# Designing a nanobody against an ArnR1-like winged helix-turn-helix protein

The target is the ArnR1-like winged helix-turn-helix domain-containing protein from Ignisphaera aggregans.

Target sequence: MNRKRNKLLIVMDILETLSRESIAPTRLAIHVNMPYDRLINILRELESKGLIKIVDGSHSRSVVLTDKGLKLLEELRRIKNILSEYGLL

Starting nanobody, numbered sequentially along the chain like the target: QVQLQESGGGLVQAGGSLRLSCAASGSNIRLETMGWYRQAPGKEREFVAGIDYEGSTKYADSVKGRFTISRDNDTVYLQMNSLKPEDTAVYYCAARPTVGDLDSTRGAYWGQGTQVTVSS

Backbone model:
């Protein structure tokens, strides 16, 4: 758990989590094992690129995947599968 | 896993009305976008109407002014008025957990479909 993840793996982990569940940023930080301040900066970057949306609800804030974000996740899954097939993962 | 169940289809005379319903269950994730599609025999499935969680709507030109989409949480409705024989098709409910274009099918869950038949 002390090894740094590269940004690609972090982004994929975030997108995968969002594809499975509705989640608040505080809970997402725990789920992807990351300090909240760092997660929020990544989320703002992803939102600026149209990959996610941070939505204010009546009770709490949540993070939602966009169609563009889902498209990217699907492409990342395909690349991961290809790399696995060649034994590179 | 998300399951969608349509109801309300049937046989109706031209000029008549029908109201379709679709209830979603089994979702761990909020269904941001819901909509209706239809497929006539020998034709491609086509978009009919879509609605997002905030209530914004989009309609196919062929049904605009005659059909009204609405939702109550994870249940979506389609009020179909002034029905024409050309509206005869199997109508499918679709739901997506993502925000985006109301007529997108990316990542959609689909119902089994309900037959609507409009007689002349």

None of these binders was made or tested, so every structure and binding effect here is a prediction.

## Around target D67 and S22

Is the D101K variant a weaker or stronger partner for the target? Weaker, the prediction says. In the starting design, D101 in the binder's CDR3 loop hydrogen-bonds to target D67 through its backbone. Lysine looks attractive beside an acid, yet the variant has no reliable docked position. Since the original contact uses the backbone, the side chain may matter more for loop shape than for charge pairing.

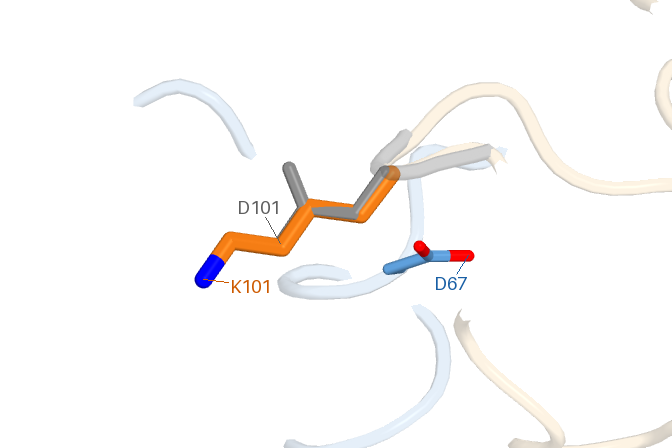
D101K beside target D67, with the old side chain in gray, the new one in orange and target residues in blue. The close-ups each come from a single predicted structure, whose polar contacts are dashed; the text goes by what most predictions agree on, which may be fewer bonds.

Are G100L, D101E, S104A and R106N together beneficial, detrimental or neutral? Strongly detrimental to predicted binding. In the starting CDR3, G100 and S104 only graze target D67, while R106 lies against target L70 and K71 and forms a salt bridge with E74. Asparagine is too short and uncharged to replace that bridge. The complex becomes uncertain, though no single change can be blamed.

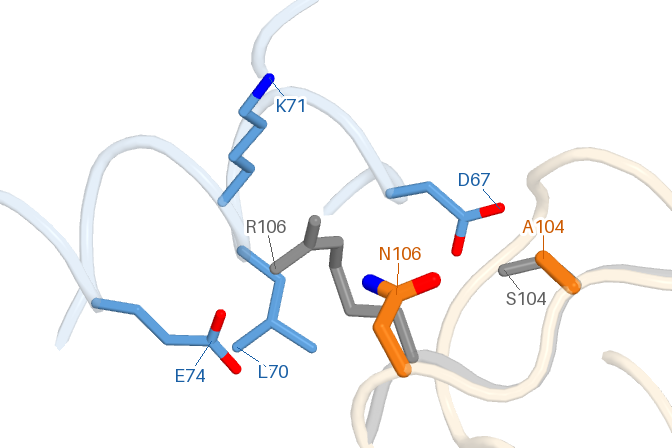
R106N and S104A, laid onto the earlier pose, with target D67, L70, K71 and E74.

Is binding gained or reduced with R30Q and S104D? Sharply reduced in the model. R30, in the binder's CDR1, makes a backbone hydrogen bond to target S22, which glutamine could in principle keep. S104D puts an acid near target D67, so repulsion is a plausible cause, but the variant yields no trustworthy structure to check.

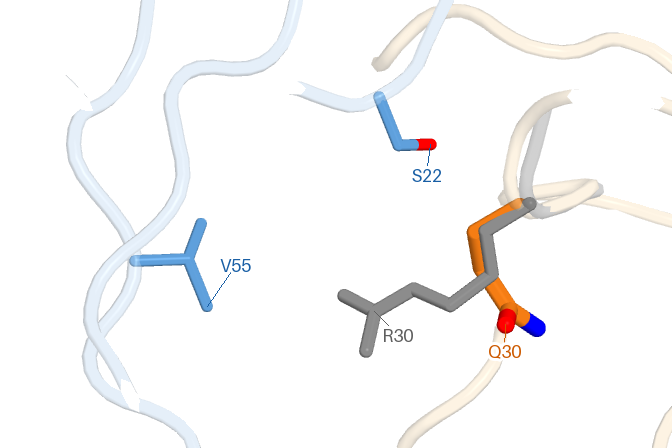
R30Q, laid onto the earlier pose, with target S22 and V55.

Suppose T98H were introduced into the binder's CDR3. What would happen to its binding? It would probably weaken. T98 nestles against target L65, T66, D67 and L70 and hydrogen-bonds to D67. With histidine, the binder finds no convincing placement, which suggests that this snug site suits a small hydroxyl-bearing side chain better than a ring.

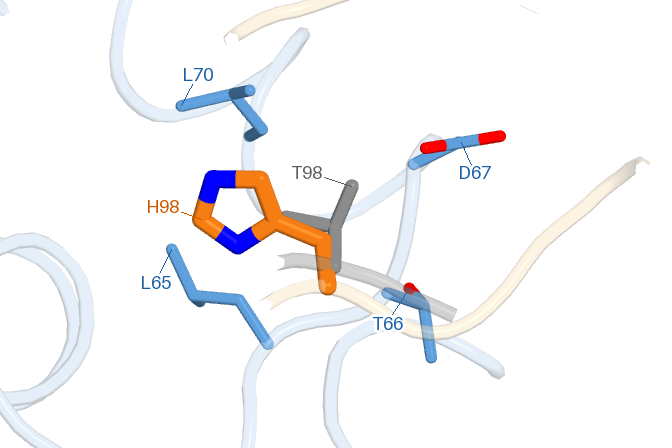
T98H among target L65, T66, D67 and L70.

## Beside target E21 and L70

Is binding lower or higher after I29H and G107F? Lower, by prediction. The binder's I29, in CDR1, rests on the target loop at E21 and S22, and G107, in CDR3, brushes target L70. Both changes add a ring, and the binding geometry is left unresolved. Either site could be short of room.

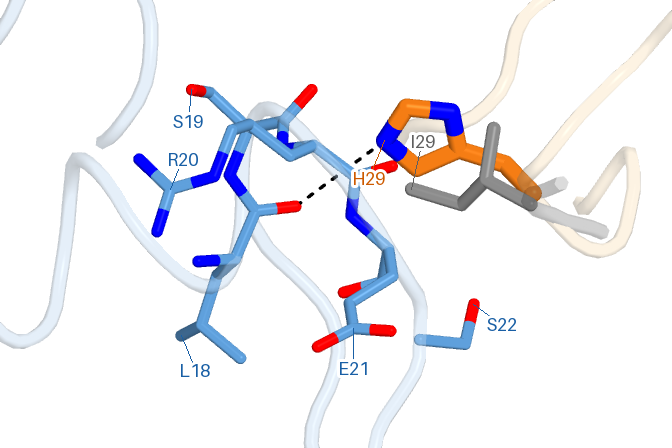
I29H beside the target stretch from L18 to S22.

Relative to the current lead, still the starting design, would I29Y alone be expected to raise or lower binding? Lower it, most likely. Tyrosine replaces the isoleucine lying on target E21 and S22, and no dependable complex emerges. This step isolates position 29 and suggests that a bulky ring fits poorly against that loop.

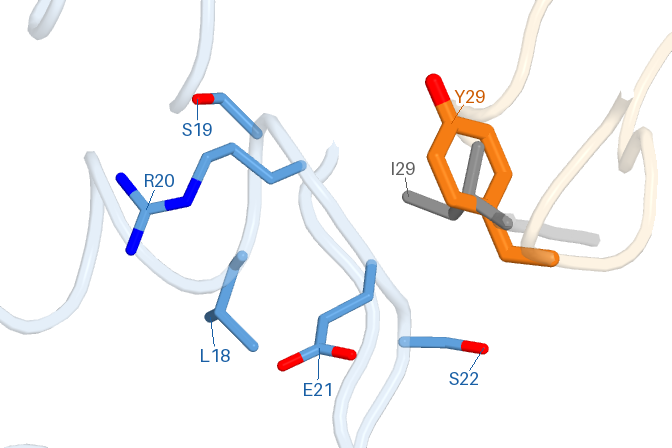
I29Y next to target R20, E21 and S22 and their neighbors.

Does R96K make the binder a weaker or stronger partner? Stronger, it appears from the model, and this variant becomes the current lead. The binder's R96, in CDR3, forms a salt bridge with target D67, and lysine keeps it. The contacts do not explain the gain, though the smaller charged tip may fit more easily.

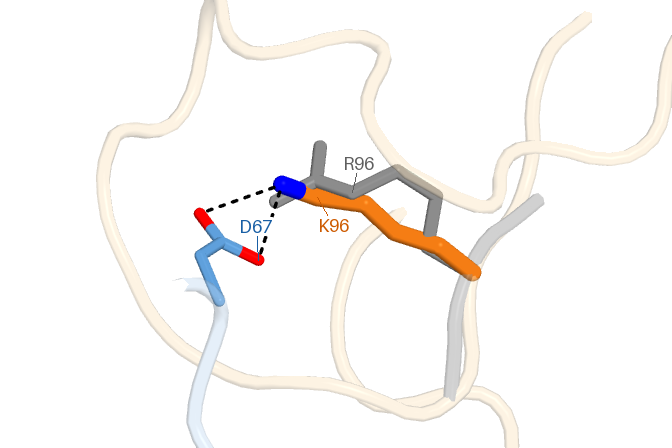
R96K with target D67.

Which label suits N28G with G107D: beneficial, detrimental or neutral? Detrimental, with a large predicted loss. The binder's N28, in CDR1, skims target R20 and E21, and G107 skims L70. The variant cannot be placed with confidence. Glycine may loosen CDR1, or the new aspartate may be repelled by nearby target E74, and this step cannot separate the two.

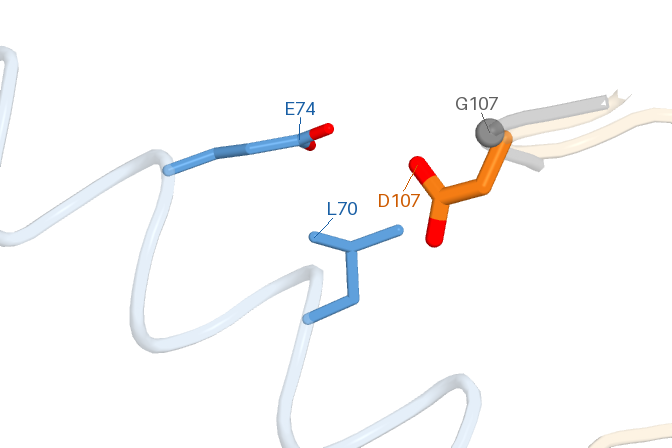
G107D, laid onto the earlier pose, with target L70 and E74.

Does G100M gain binding or reduce it? It greatly reduces computed binding. The binder's G100 hardly touches target D67, yet methionine here is enough to leave the complex undefined. Glycine permits tight turns and takes up little space, so CDR3 probably needs one of those properties. A residue with little contact can still be essential to the design.

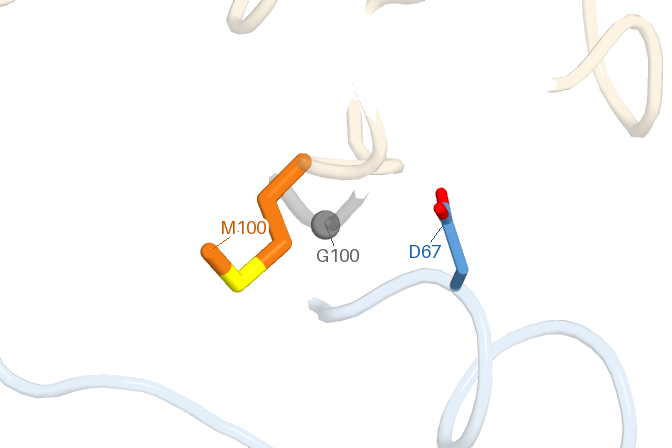
G100M near target D67.

## The target's R20–S22 stretch and K53–V55 strand

What would happen to binding if I29A, E32F, Y53F and P97L were introduced together? It would likely improve, and all four carry forward into the current lead. The binder shifts on the target. In CDR1, A29 gives up isoleucine's packing, by now on target R20 and E21, and F32 loses glutamate's contact with target V64. Meanwhile L97 in CDR3 takes over R20 and E21, where proline only grazed V64 and L65, and F53 in CDR2 gains a nonpolar contact with target V55.

The binder's N28 now hydrogen-bonds to the backbone of target S22 as R30 lets go, and its E54 forms a salt bridge with target K53. Binder R106 escapes the like charge of target K71, although binder D101 approaches that of D67. The gain belongs to the whole rearrangement.

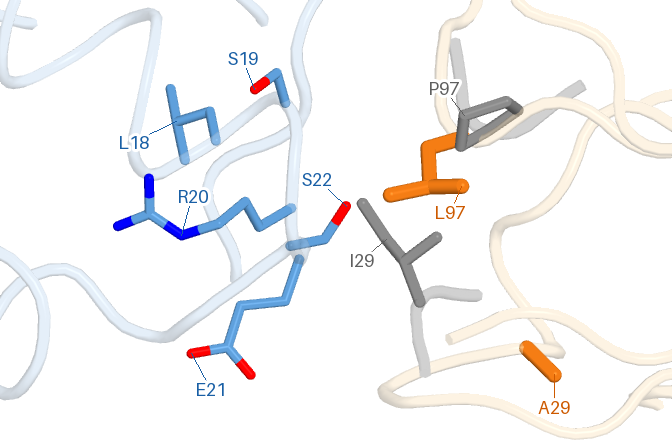
P97L and I29A beside the target stretch from L18 to S22.

Do L97A and G107E leave binding lower or higher? Lower, according to the model. The binder's A97 still touches target E21 but no longer reaches R20, and V99 loses its packing on target K53. E107 lies on target L70 and forms a salt bridge with R77, but also sits near the acidic E74, while binder Y109 gains a hydrogen bond to the backbone of target R20. The lost packing and added repulsion may outweigh these new bonds.

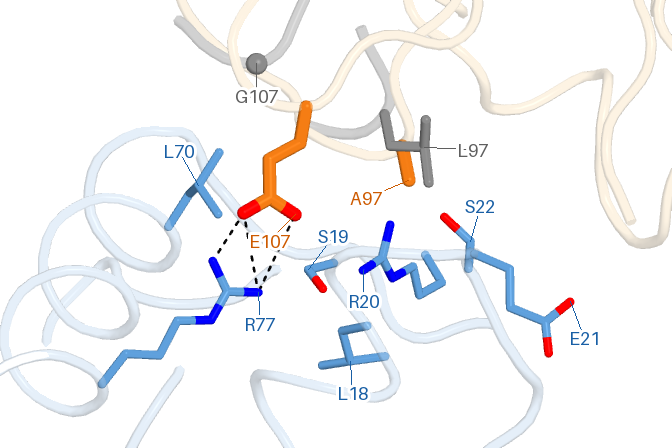
L97A and G107E with target residues including R20, E21, L70 and R77.

Would F53Y, T98R, D101T and S104D be expected to raise or lower binding relative to the current lead? Lower it, most likely by a wide margin. The binder's Y53 stays on target V55. R98 trades threonine's hydrogen bond to target D67 for a salt bridge, and T101 adds a hydrogen bond to D67 while removing a like charge, but D104 brings a new acid next to it. Elsewhere, binder L97, V99 and R106 lose their packing on target R20, V64 and L70, respectively. Attractive local chemistry seems to come at the cost of the loop's overall fit.

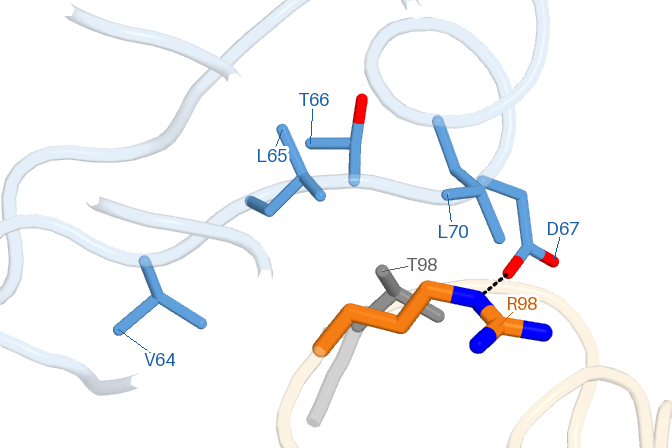
T98R among target V64, L65, T66, D67 and L70.

Is the variant with T33V and F53Y a weaker or stronger partner? Stronger in the prediction, and it becomes the current lead. The binder's Y53 keeps its ring on target V55 and adds a hydrogen bond to target K53, as its hydroxyl allows. Position 33, in CDR1, makes no lasting target contact as either residue, so any effect is presumably indirect.

Binder A29 now settles on target E21, and F32 on S22 and V55. The N28 hydrogen bond, the E54 salt bridge and the packing of L97 on target R20 all fade. Tyrosine's new bond is a plausible contributor, but V33 may share the credit.

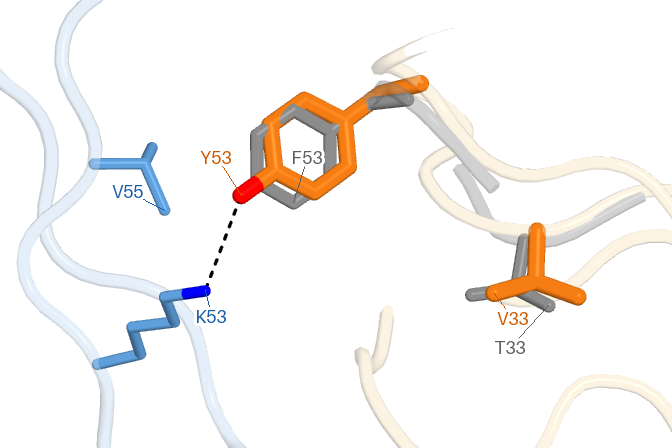
F53Y and T33V with target K53 and V55.

Is L97N best called beneficial, detrimental or neutral? Detrimental, and heavily so in the model. In the current lead, L97 only lightly touches target S19, R20, V64 and L65. Asparagine hydrogen-bonds to the backbone of S19, binder N28 regains its bond to target S22, and R106 packs against target E74. However, binder A29 lifts off E21, F32 leaves S22 and V55, and D101 nears the like charge of target D67. Leucine probably helps hold the loops in an arrangement worth more than the added hydrogen bonds.

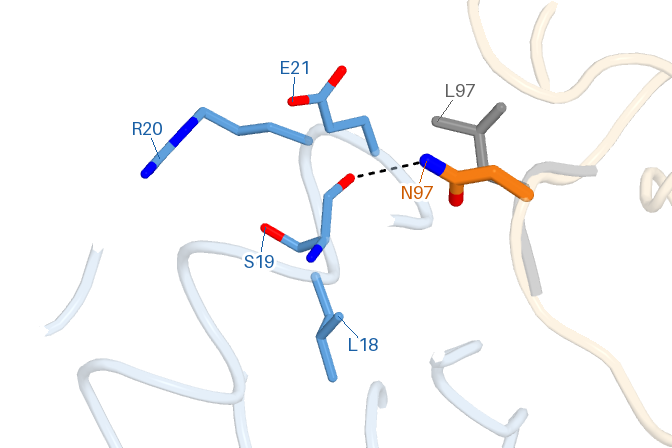
L97N with target L18, S19, R20 and E21.

## Around target V55, V64 and L70

With F32L and V99I, is binding gained or reduced? Much reduced, by computation. The binder's F32 spans target S22, V55 and V64, whereas leucine reaches only V64. I99 retains valine's packing on target K53, V64 and T66 and its backbone hydrogen bonds with L65 and D67. The lost aromatic coverage is the more visible explanation, though isoleucine's extra bulk could also matter.

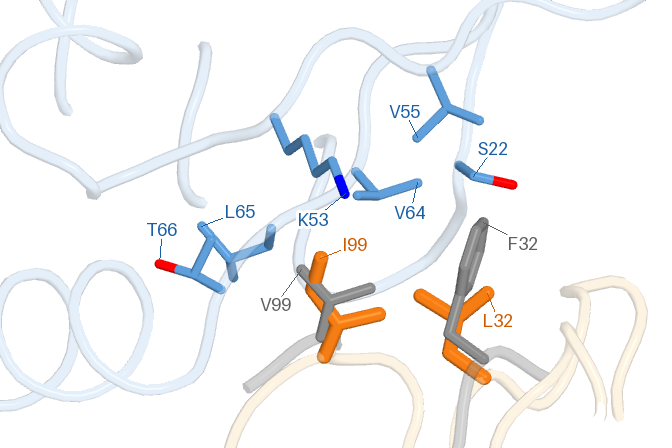
V99I and F32L with target S22, K53, V55, V64, L65 and T66.

Suppose the binder received F32W, L97K, G100Y and R106N. How would its binding respond? It would probably weaken severely. These changes enlarge the ring over target V55 and V64, put a charge in place of L97, fill the glycine position and remove the salt bridge to target E74. No credible docking results. Losing G100 was costly on its own earlier, but any of the four could contribute.

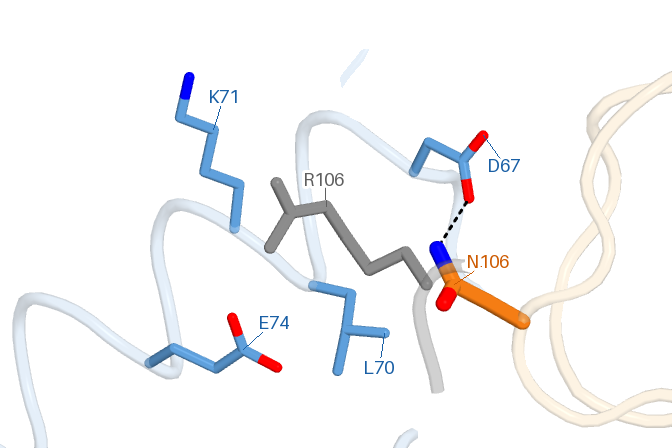
R106N with target D67, L70, K71 and E74.

After Y53H and G107N, is binding lower or higher? Far lower, as modelled. The binder's H53 loses tyrosine's hydrogen bond to target K53 and scarcely reaches V55, as might be expected of a shorter, more polar ring. N107 gains packing on target L70, but binder A29 loses target E21, S104 loses a hydrogen bond to D67, and R106 no longer packs on D67. Both sides of the interface suffer, and the two changes cannot be separated.

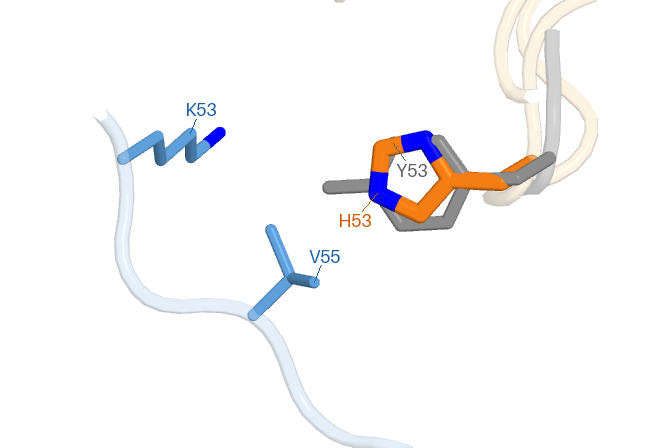
Y53H with target K53 and V55.

## What the target wants from a binder

The best design carries I29A, E32F, T33V, R96K and P97L, with position 53 back at its original tyrosine. Its predicted binding is far better than the starting design's, and its interface is modelled with confidence.

Final sequence: QVQLQESGGGLVQAGGSLRLSCAASGSNARLFVMGWYRQAPGKEREFVAGIDYEGSTKYADSVKGRFTISRDNDTVYLQMNSLKPEDTAVYYCAAKLTVGDLDSTRGAYWGQGTQVTVSS

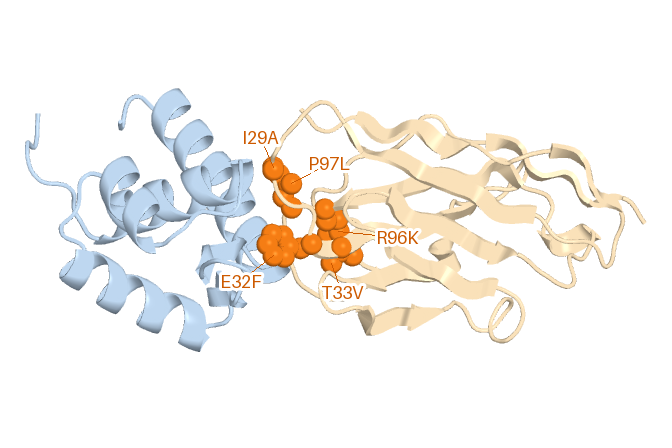
The final complex, with the target in pale blue, the binder in pale orange and side chains that differ from the start as orange spheres.

The predictions favor a CDR3 organized around target D67. That means lysine at binder position 96 for a salt bridge, and small hydroxyl-bearing side chains at 98 and 104 for hydrogen bonds. V99 pairs its backbone with target L65 and D67, while R106 lies across L70 and K71 and reaches E74 with its positive charge.

On the neighboring surface, they favor phenylalanine at binder position 32 over target S22, V55 and V64, tyrosine at 53 to cover V55 and bond to target K53, and alanine at 29 against target E21. Leucine at 97 and glycine at 100 appear to support the fit despite little direct contact. Several of these preferences rest on grouped changes and are correspondingly less certain.

The predictions disfavor rings at binder positions 29 and 98, bulk at 100, asparagine at 97 and lysine at 101. Variants with an acid at 104, asparagine at 106 or a replacement for G107 also fare worse, though always alongside other changes. Against this target, a new hydrogen bond or salt bridge seems worthwhile only when the surrounding packing largely survives.